Researcher: The binder covers a mostly helical surface, rich in tryptophan and leucine and dotted with positive charges, on a DUF721 domain-containing protein from Pseudomonadota.

The target sequence is: MKSDSQKIALYRKVNGFTGPLARSRWHWRTRWLARLLAQWVWWKNAGRRQQQVADIAQEWQRLFGLPHLWPIERISDGTAYCRILFPCSLEGSGDVAACHRLMEYDRALLEKIGGRLVVLQSRADPRVTGGCKVAIRPLGDTREDLIPARLLD

The starting minibinder, 66 residues long, is: GLPPPGPDATQEEIEAYYDEQFDALLLQMEESVNARDDDLAARVFERFMALIDGYQEDLAAYARRQ

The predicted pose of the binder on its target:
Amino acid sequence: MKSDSQKIALYRKVNGFTGPLARSRWHWRTRWLARLLAQWVWWKNAGRRQQQVADIAQEWQRLFGLPHLWPIERISDGTAYCRILFPCSLEGSGDVAACHRLMEYDRALLEKIGGRLVVLQSRADPRVTGGCKVAIRPLGDTREDLIPARLLD
Amino acid sequence: GLPPPGPDATQEEIEAYYDEQFDALLLQMEESVNARDDDLAARVFERFMALIDGYQEDLAAYARRQ
Repeated sequence: MKSDSQKIALYRKVNGFTGPLARSRWHWRTRWLARLLAQWVWWKNAGRRQQQVADIAQEWQRLFGLPHLWPIERISDGTAYCRILFPCSLEGSGDVAACHRLMEYDRALLEKIGGRLVVLQSRADPRVTGGCKVAIRPLGDTREDLIPARLLD
Repeated sequence: GLPPPGPDATQEEIEAYYDEQFDALLLQMEESVNARDDDLAARVFERFMALIDGYQEDLAAYARRQ
């Protein structure tokens, strides 16, 4: 079992790699890699499928192992609103499109749990403070009322 | 396979080499994850990170030559 310091070091290493990858010409290949990484994390950490949005968000948090860096701020109308406070290599870059591509890992992992994710605010946008804001819903929830973080440029 | 980029490699030569290497590592990653081989997956992932560093370095060198 990894310590918190080992988990932080791993996440910094992974983010320092996947951010540049998401900005590269290989961005379509990023989806394949992200899904493989999600599968690796899933079986390594004994991921559990969940049904209710609160349980889905908590399992997503558990698989990261550092819940204070991925706080669930509120749950309303079948939607969990979360922040991602962990430092990001895309912060302030303006490249919101790369952020959406980088989040494929989280989308793939949530899909295994039973959820789907929408990035509402991206810290790649220099105007965004307090971390990325994301919304989680159960996978079968087809509402399209959530507006994804807007591309810059 | 394609040879590593030389000191005068074009952008096209750099991209072709790294596409080939990236695709080979993707298949190895898939193989290691499907086999549930944590040590092999970790080693393949380290090679991915090294490959991306090399790609970025070679592109930067190309840009400086322009």

Modeller: All structures and outcomes here are computed predictions, untested by experiment. Each step mutates the running best and is compared with it.

Researcher: How would you categorise F48M: affinity-enhancing, affinity-reducing or neutral?

Modeller: Strongly affinity-enhancing, by prediction, so it becomes the running best. In the binder's second helix, Phe48 lies against target Phe17 and Leu33, while Met48 keeps only Leu33. Binder Phe45 trades target Trp40 for Leu33, and binder Glu15 and Tyr55 gain hydrogen bonds to target Arg25, though binder Asp19 loses its salt bridge to target Arg29. Flexible methionine may let the helices settle better.

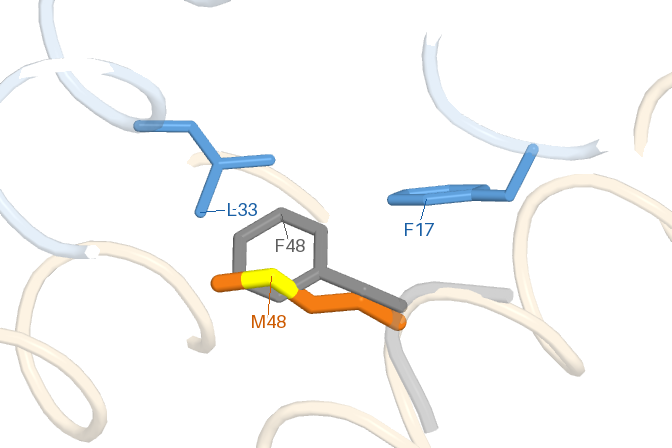
F48M beside target Phe17 and Leu33, with the old side chain gray, the new one orange and target residues blue. Throughout, dashed lines are the polar contacts of just the one model drawn; some don't hold up in repeat predictions, and the text doesn't count them.

Researcher: Is L26N an upgrade over the running best?

Modeller: No, it's a large predicted downgrade. Leu26, in the binder's first helix, rests against target Arg29, Trp32 and Leu33. With asparagine, the binder cannot be placed reliably. Burying a polar amide in this greasy patch is probably costly.

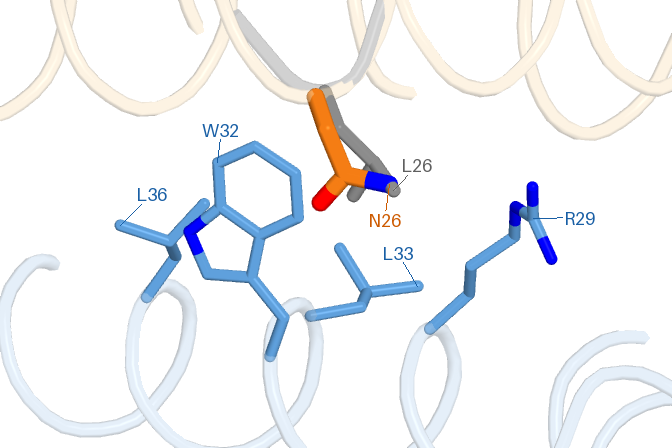
L26N laid onto the earlier design's pose, with target Arg29, Trp32, Leu33 and Leu36.

Researcher: Are E46L and L51V together likely to strengthen binding?

Modeller: Yes, a gain is predicted, and both carry forward. In the second helix, binder Glu46 gives up a salt bridge to target Lys13, and neither Leu46 nor residue 51, old or new, touches the target consistently. Binder Asp19 regains its bridge to target Arg29. These contacts don't clearly explain the gain, and neither mutation can take the credit alone.

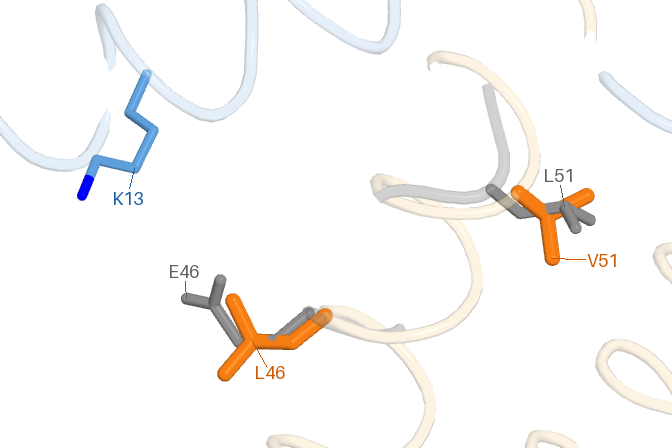
E46L and L51V, with target Lys13.

Researcher: Does the E30W variant bind less well than the running best?

Modeller: Yes, far less well, as modelled. Both glutamate and tryptophan at this first-helix position touch target Leu36, but binder Leu27 loses contact with target Trp32. The bulky ring may disturb neighbouring packing without finding a new partner.

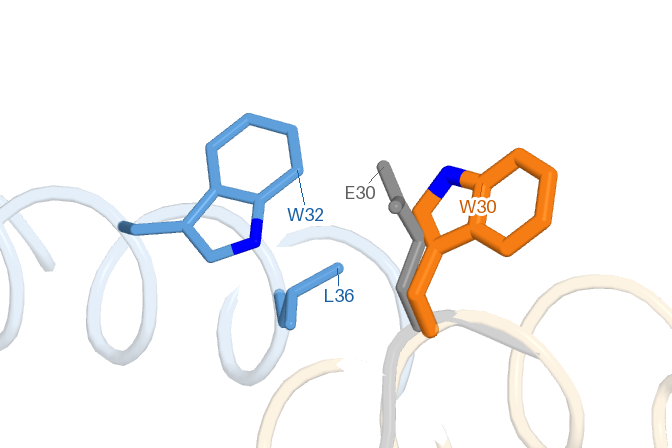
E30W, with target Trp32 and Leu36.

Researcher: Does D38E tend to improve or spoil binding?

Modeller: It is predicted to spoil it badly. Asp38, early in the binder's second helix, hydrogen-bonds to target Trp40 and forms a salt bridge with target Lys44. Glutamate keeps the bridge and touches target Trp43, but loses that hydrogen bond. Bonds from binder Val33's backbone to Trp43 and binder Tyr55 to target Arg25 also go. The charge is unchanged, so the extra length seems responsible.

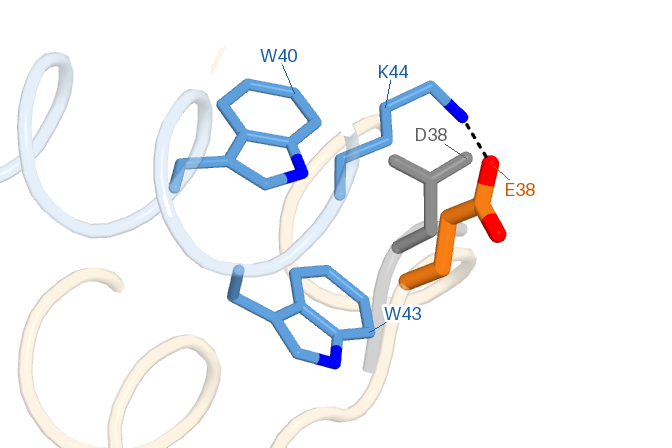
D38E, with target Trp40, Trp43 and Lys44.

Researcher: Is the effect of D38W on affinity positive, negative or null?

Modeller: Negative, in the prediction. Tryptophan lies against target Trp40, Trp43 and Lys44, but makes neither aspartate's hydrogen bond nor its salt bridge, and binder Val33 again loses its backbone bond. Broader packing apparently cannot replace well-placed polar contacts.

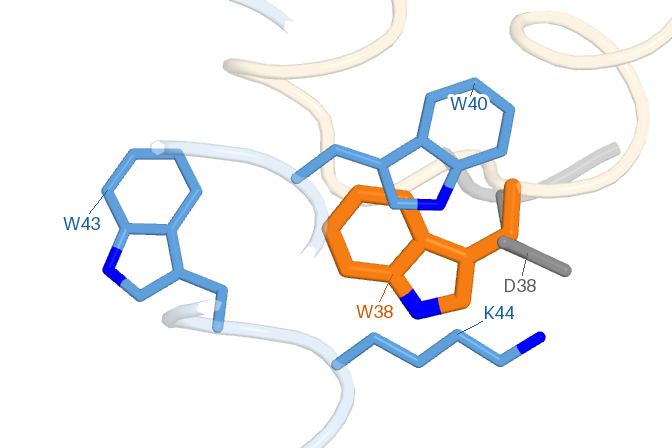
D38W, with target Trp40, Trp43 and Lys44.

Researcher: How would you categorise M29S with A41R?

Modeller: Strongly affinity-reducing, as computed. Binder Met29, in the first helix, covers target Leu36 and Trp40, and binder Ala41 meets Trp40 from the second. The variant has no dependable docking position. Lost hydrophobic cover or crowding by arginine could each be responsible.

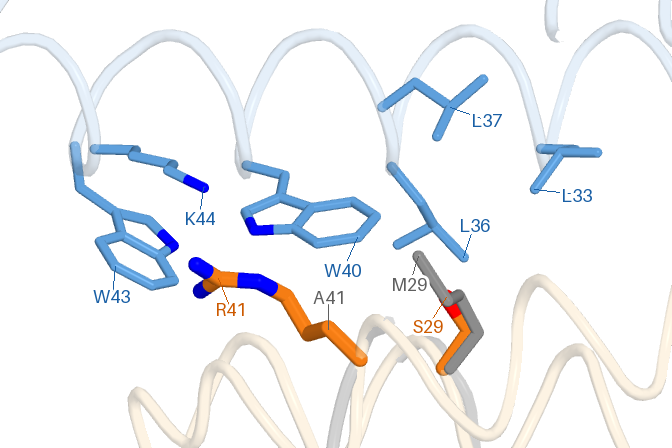
M29S and A41R laid onto the earlier design's pose, with target residues including Leu36 and Trp40.

Researcher: Is V33W an upgrade for binding?

Modeller: No, the prediction is a steep downgrade. Val33, late in the binder's first helix, nestles against target Gln39 and Trp40, while its backbone hydrogen-bonds to target Trp43. No convincing arrangement emerges with tryptophan, which is probably too large for the space.

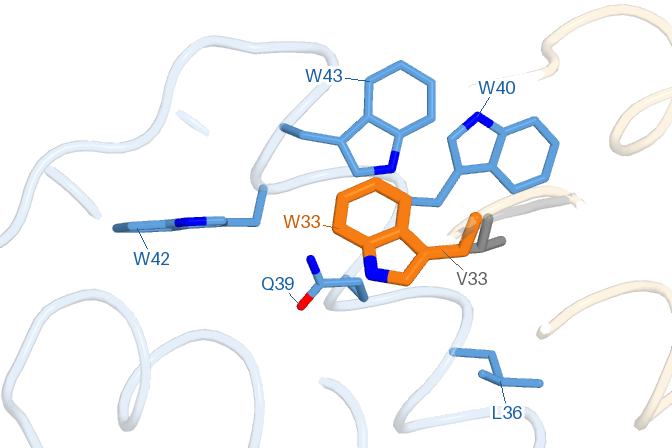
V33W laid onto the earlier design's pose, with target residues including Gln39, Trp40 and Trp43.

Researcher: Is Y18F plus L26W likely to strengthen binding?

Modeller: No, it is expected to weaken it greatly. In the first helix, binder Tyr18 leans on target Trp26, and binder Leu26 on target Arg29, Trp32 and Leu33. The variant's placement is uncertain. Overfilling the leucine's site is plausible, but removing the tyrosine's hydroxyl could also matter.

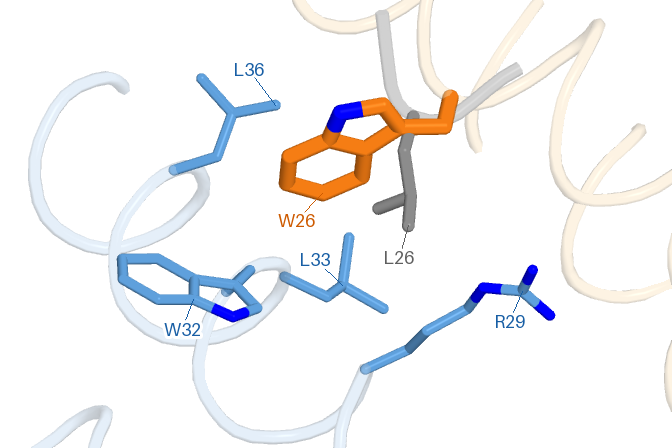
L26W, with target Arg29, Trp32, Leu33 and Leu36.

Researcher: Does the variant with M29S alone bind less well?

Modeller: Yes, much less well, by prediction. Serine only grazes target Leu36 and no longer reaches target Trp40, and binder Val33 loses its backbone bond to target Trp43. This mutation is damaging even without A41R, suggesting that the site needs methionine's long nonpolar reach.

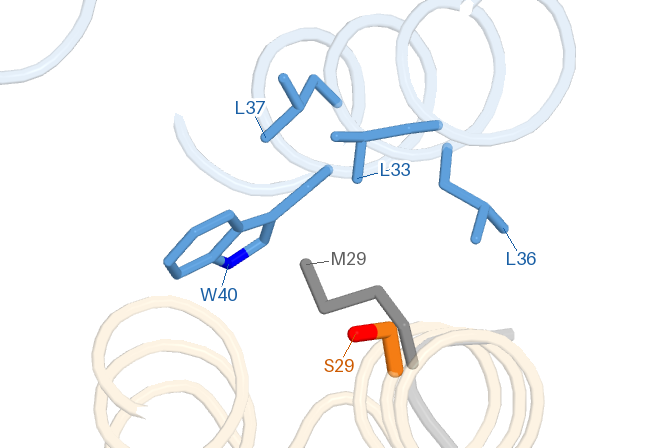
M29S, with target Leu33, Leu36, Leu37 and Trp40.

Researcher: Does E15F tend to improve binding or spoil it?

Modeller: It tends to spoil it, as modelled. Glu15, in the binder's first helix, holds target Arg25 through a salt bridge and a backbone hydrogen bond. Phenylalanine offers only packing, against target Arg25 and Trp26. Binder Glu12 picks up a bridge to Arg25, but binder Asp19 and Tyr55 lose their polar links to it. That loop arginine seems to prefer the earlier network.

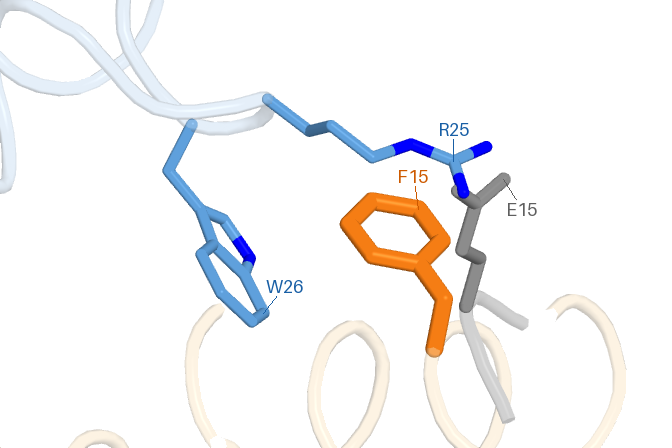
E15F, with target Arg25 and Trp26.

Researcher: Is the effect of E15R with F22K positive, negative or null?

Modeller: Strongly negative for predicted affinity. Binder Glu15 pairs with target Arg25, and binder Phe22, on the same helix, sits among target Leu21, Trp26 and Arg29. The variant yields no trustworthy complex. New positive charges near arginines and the loss of an aromatic ring could both hurt, and this step cannot separate them.

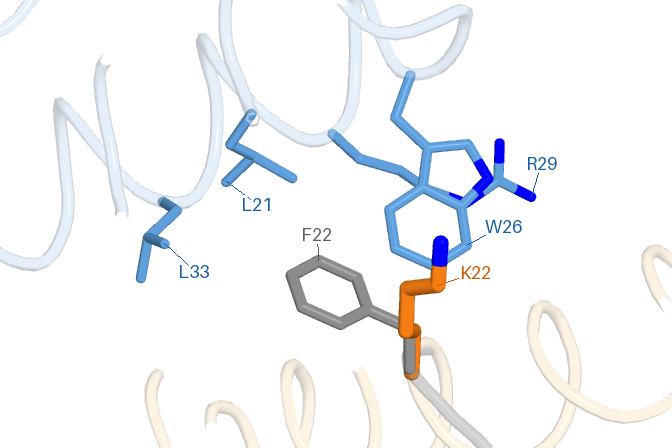
F22K laid onto the earlier design's pose, with target Leu21, Trp26, Arg29 and Leu33.

Researcher: Which category does R36M fall into?

Modeller: About affinity-neutral, as computed, so the running best stays. In the loop between the binder's helices, arginine and methionine both lie against target Trp43. That contact probably depends more on a long side chain than on charge.

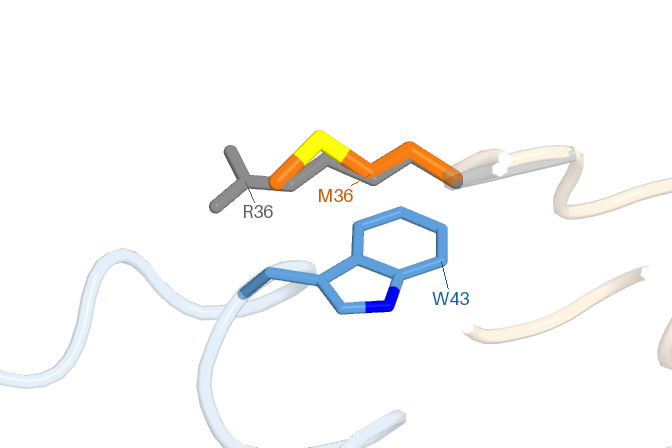
R36M, with target Trp43.

Researcher: Is F45M an upgrade?

Modeller: No, it's a predicted sideways move and isn't kept. Phe45, in the binder's second helix, touches target Val14, Phe17, Leu33, Leu37 and Trp40. Methionine retains Phe17, Leu37 and Trp40, which appears to be enough hydrophobic cover.

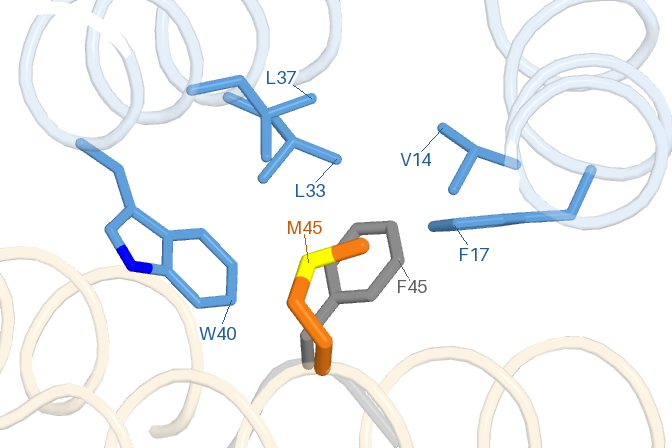
F45M, with target Val14, Phe17, Leu33, Leu37 and Trp40.

Researcher: Is I52W likely to strengthen binding?

Modeller: Yes, that is the prediction, and it joins the running best. Ile52, in the binder's second helix, meets target Phe17 and Trp26. Tryptophan keeps both and extends to target Pro20, Leu21 and Ser24, while binder Phe22 gains contact with Phe17. The broad ring seems to fill space that isoleucine leaves open.

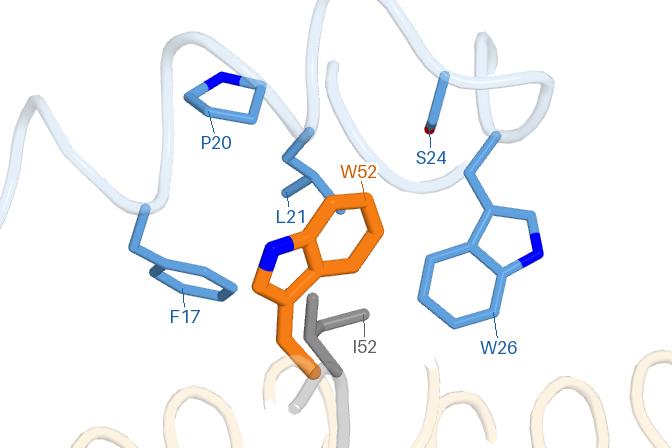
I52W, with target Phe17, Pro20, Leu21, Ser24 and Trp26.

Researcher: Does the variant with L40A and A41S bind less well?

Modeller: No, about as well, as modelled, and neither mutation is kept. In the second helix, binder position 40 has no lasting target contact either way, and binder Ser41 touches target Trp40 as alanine does. Binder Met48 gains contact with target Phe17, without evident benefit. Serine is presumably small enough to fit.

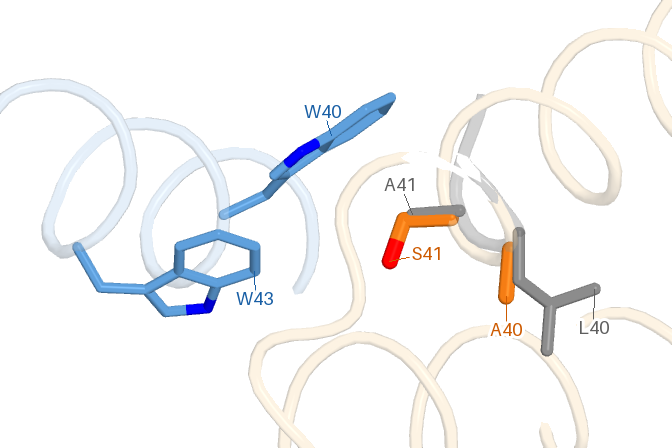
L40A and A41S, with target Trp40 and Trp43.

Researcher: Do L26E and W52T together tend to improve or spoil binding?

Modeller: They are predicted to spoil it severely. Binder Glu26 forms a salt bridge with target Arg29 and still touches target Trp32, but loses target Leu33. Binder Thr52 reaches only target Phe17. The new bridge apparently cannot repay the lost packing, though each mutation's share is unknown.

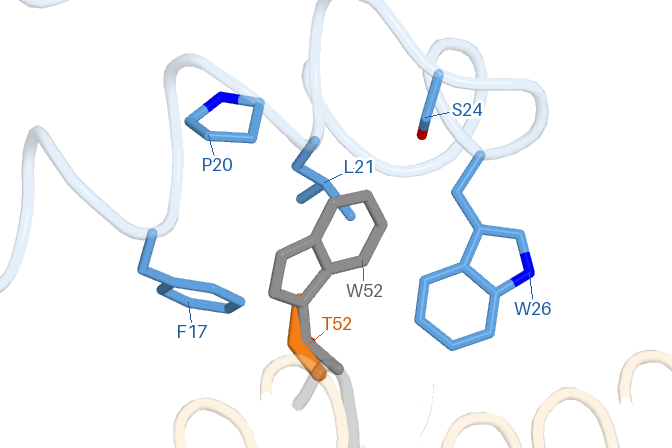
W52T, with target Phe17, Pro20, Leu21, Ser24 and Trp26.

Researcher: Which design ranks best overall?

Modeller: The one carrying F48M, E46L, L51V and I52W, with a confidently modelled interface and far better predicted binding than the start.

Its sequence is: GLPPPGPDATQEEIEAYYDEQFDALLLQMEESVNARDDDLAARVFLRMMAVWDGYQEDLAAYARRQ

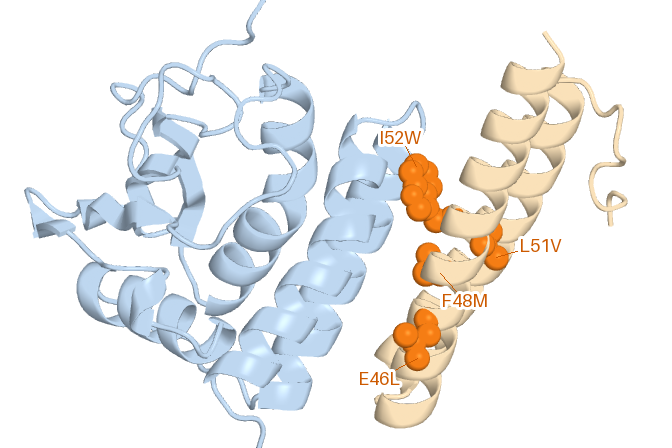
The whole final complex, with the target pale blue, the binder pale orange and side chains that differ from the start as orange spheres.

Researcher: What does this target want from a binder?

Modeller: The predictions favor a closely fitted hydrophobic centre. On the binder, that means aromatic Phe22, aliphatic Leu26, long Met29, compact Val33, flexible Met48 and broad Trp52, covering the target from Phe17 and Trp26 across to Trp40. Binder position 45 accepts phenylalanine or methionine, 41 alanine or serine, and 36 arginine or methionine.

Around that centre, they favor binder acids facing positive charges: Glu15, Asp19 and Asp23 toward target Arg25 and Arg29, and short Asp38 toward target Lys44 and Trp40. They disfavor polar replacements at binder positions 26 and 29, lengthening Asp38, and trading Glu15 or Asp38 for an aromatic ring. Bulk has to suit its site: tryptophan is favored at binder position 52, but disfavored at 30, 33 and 38.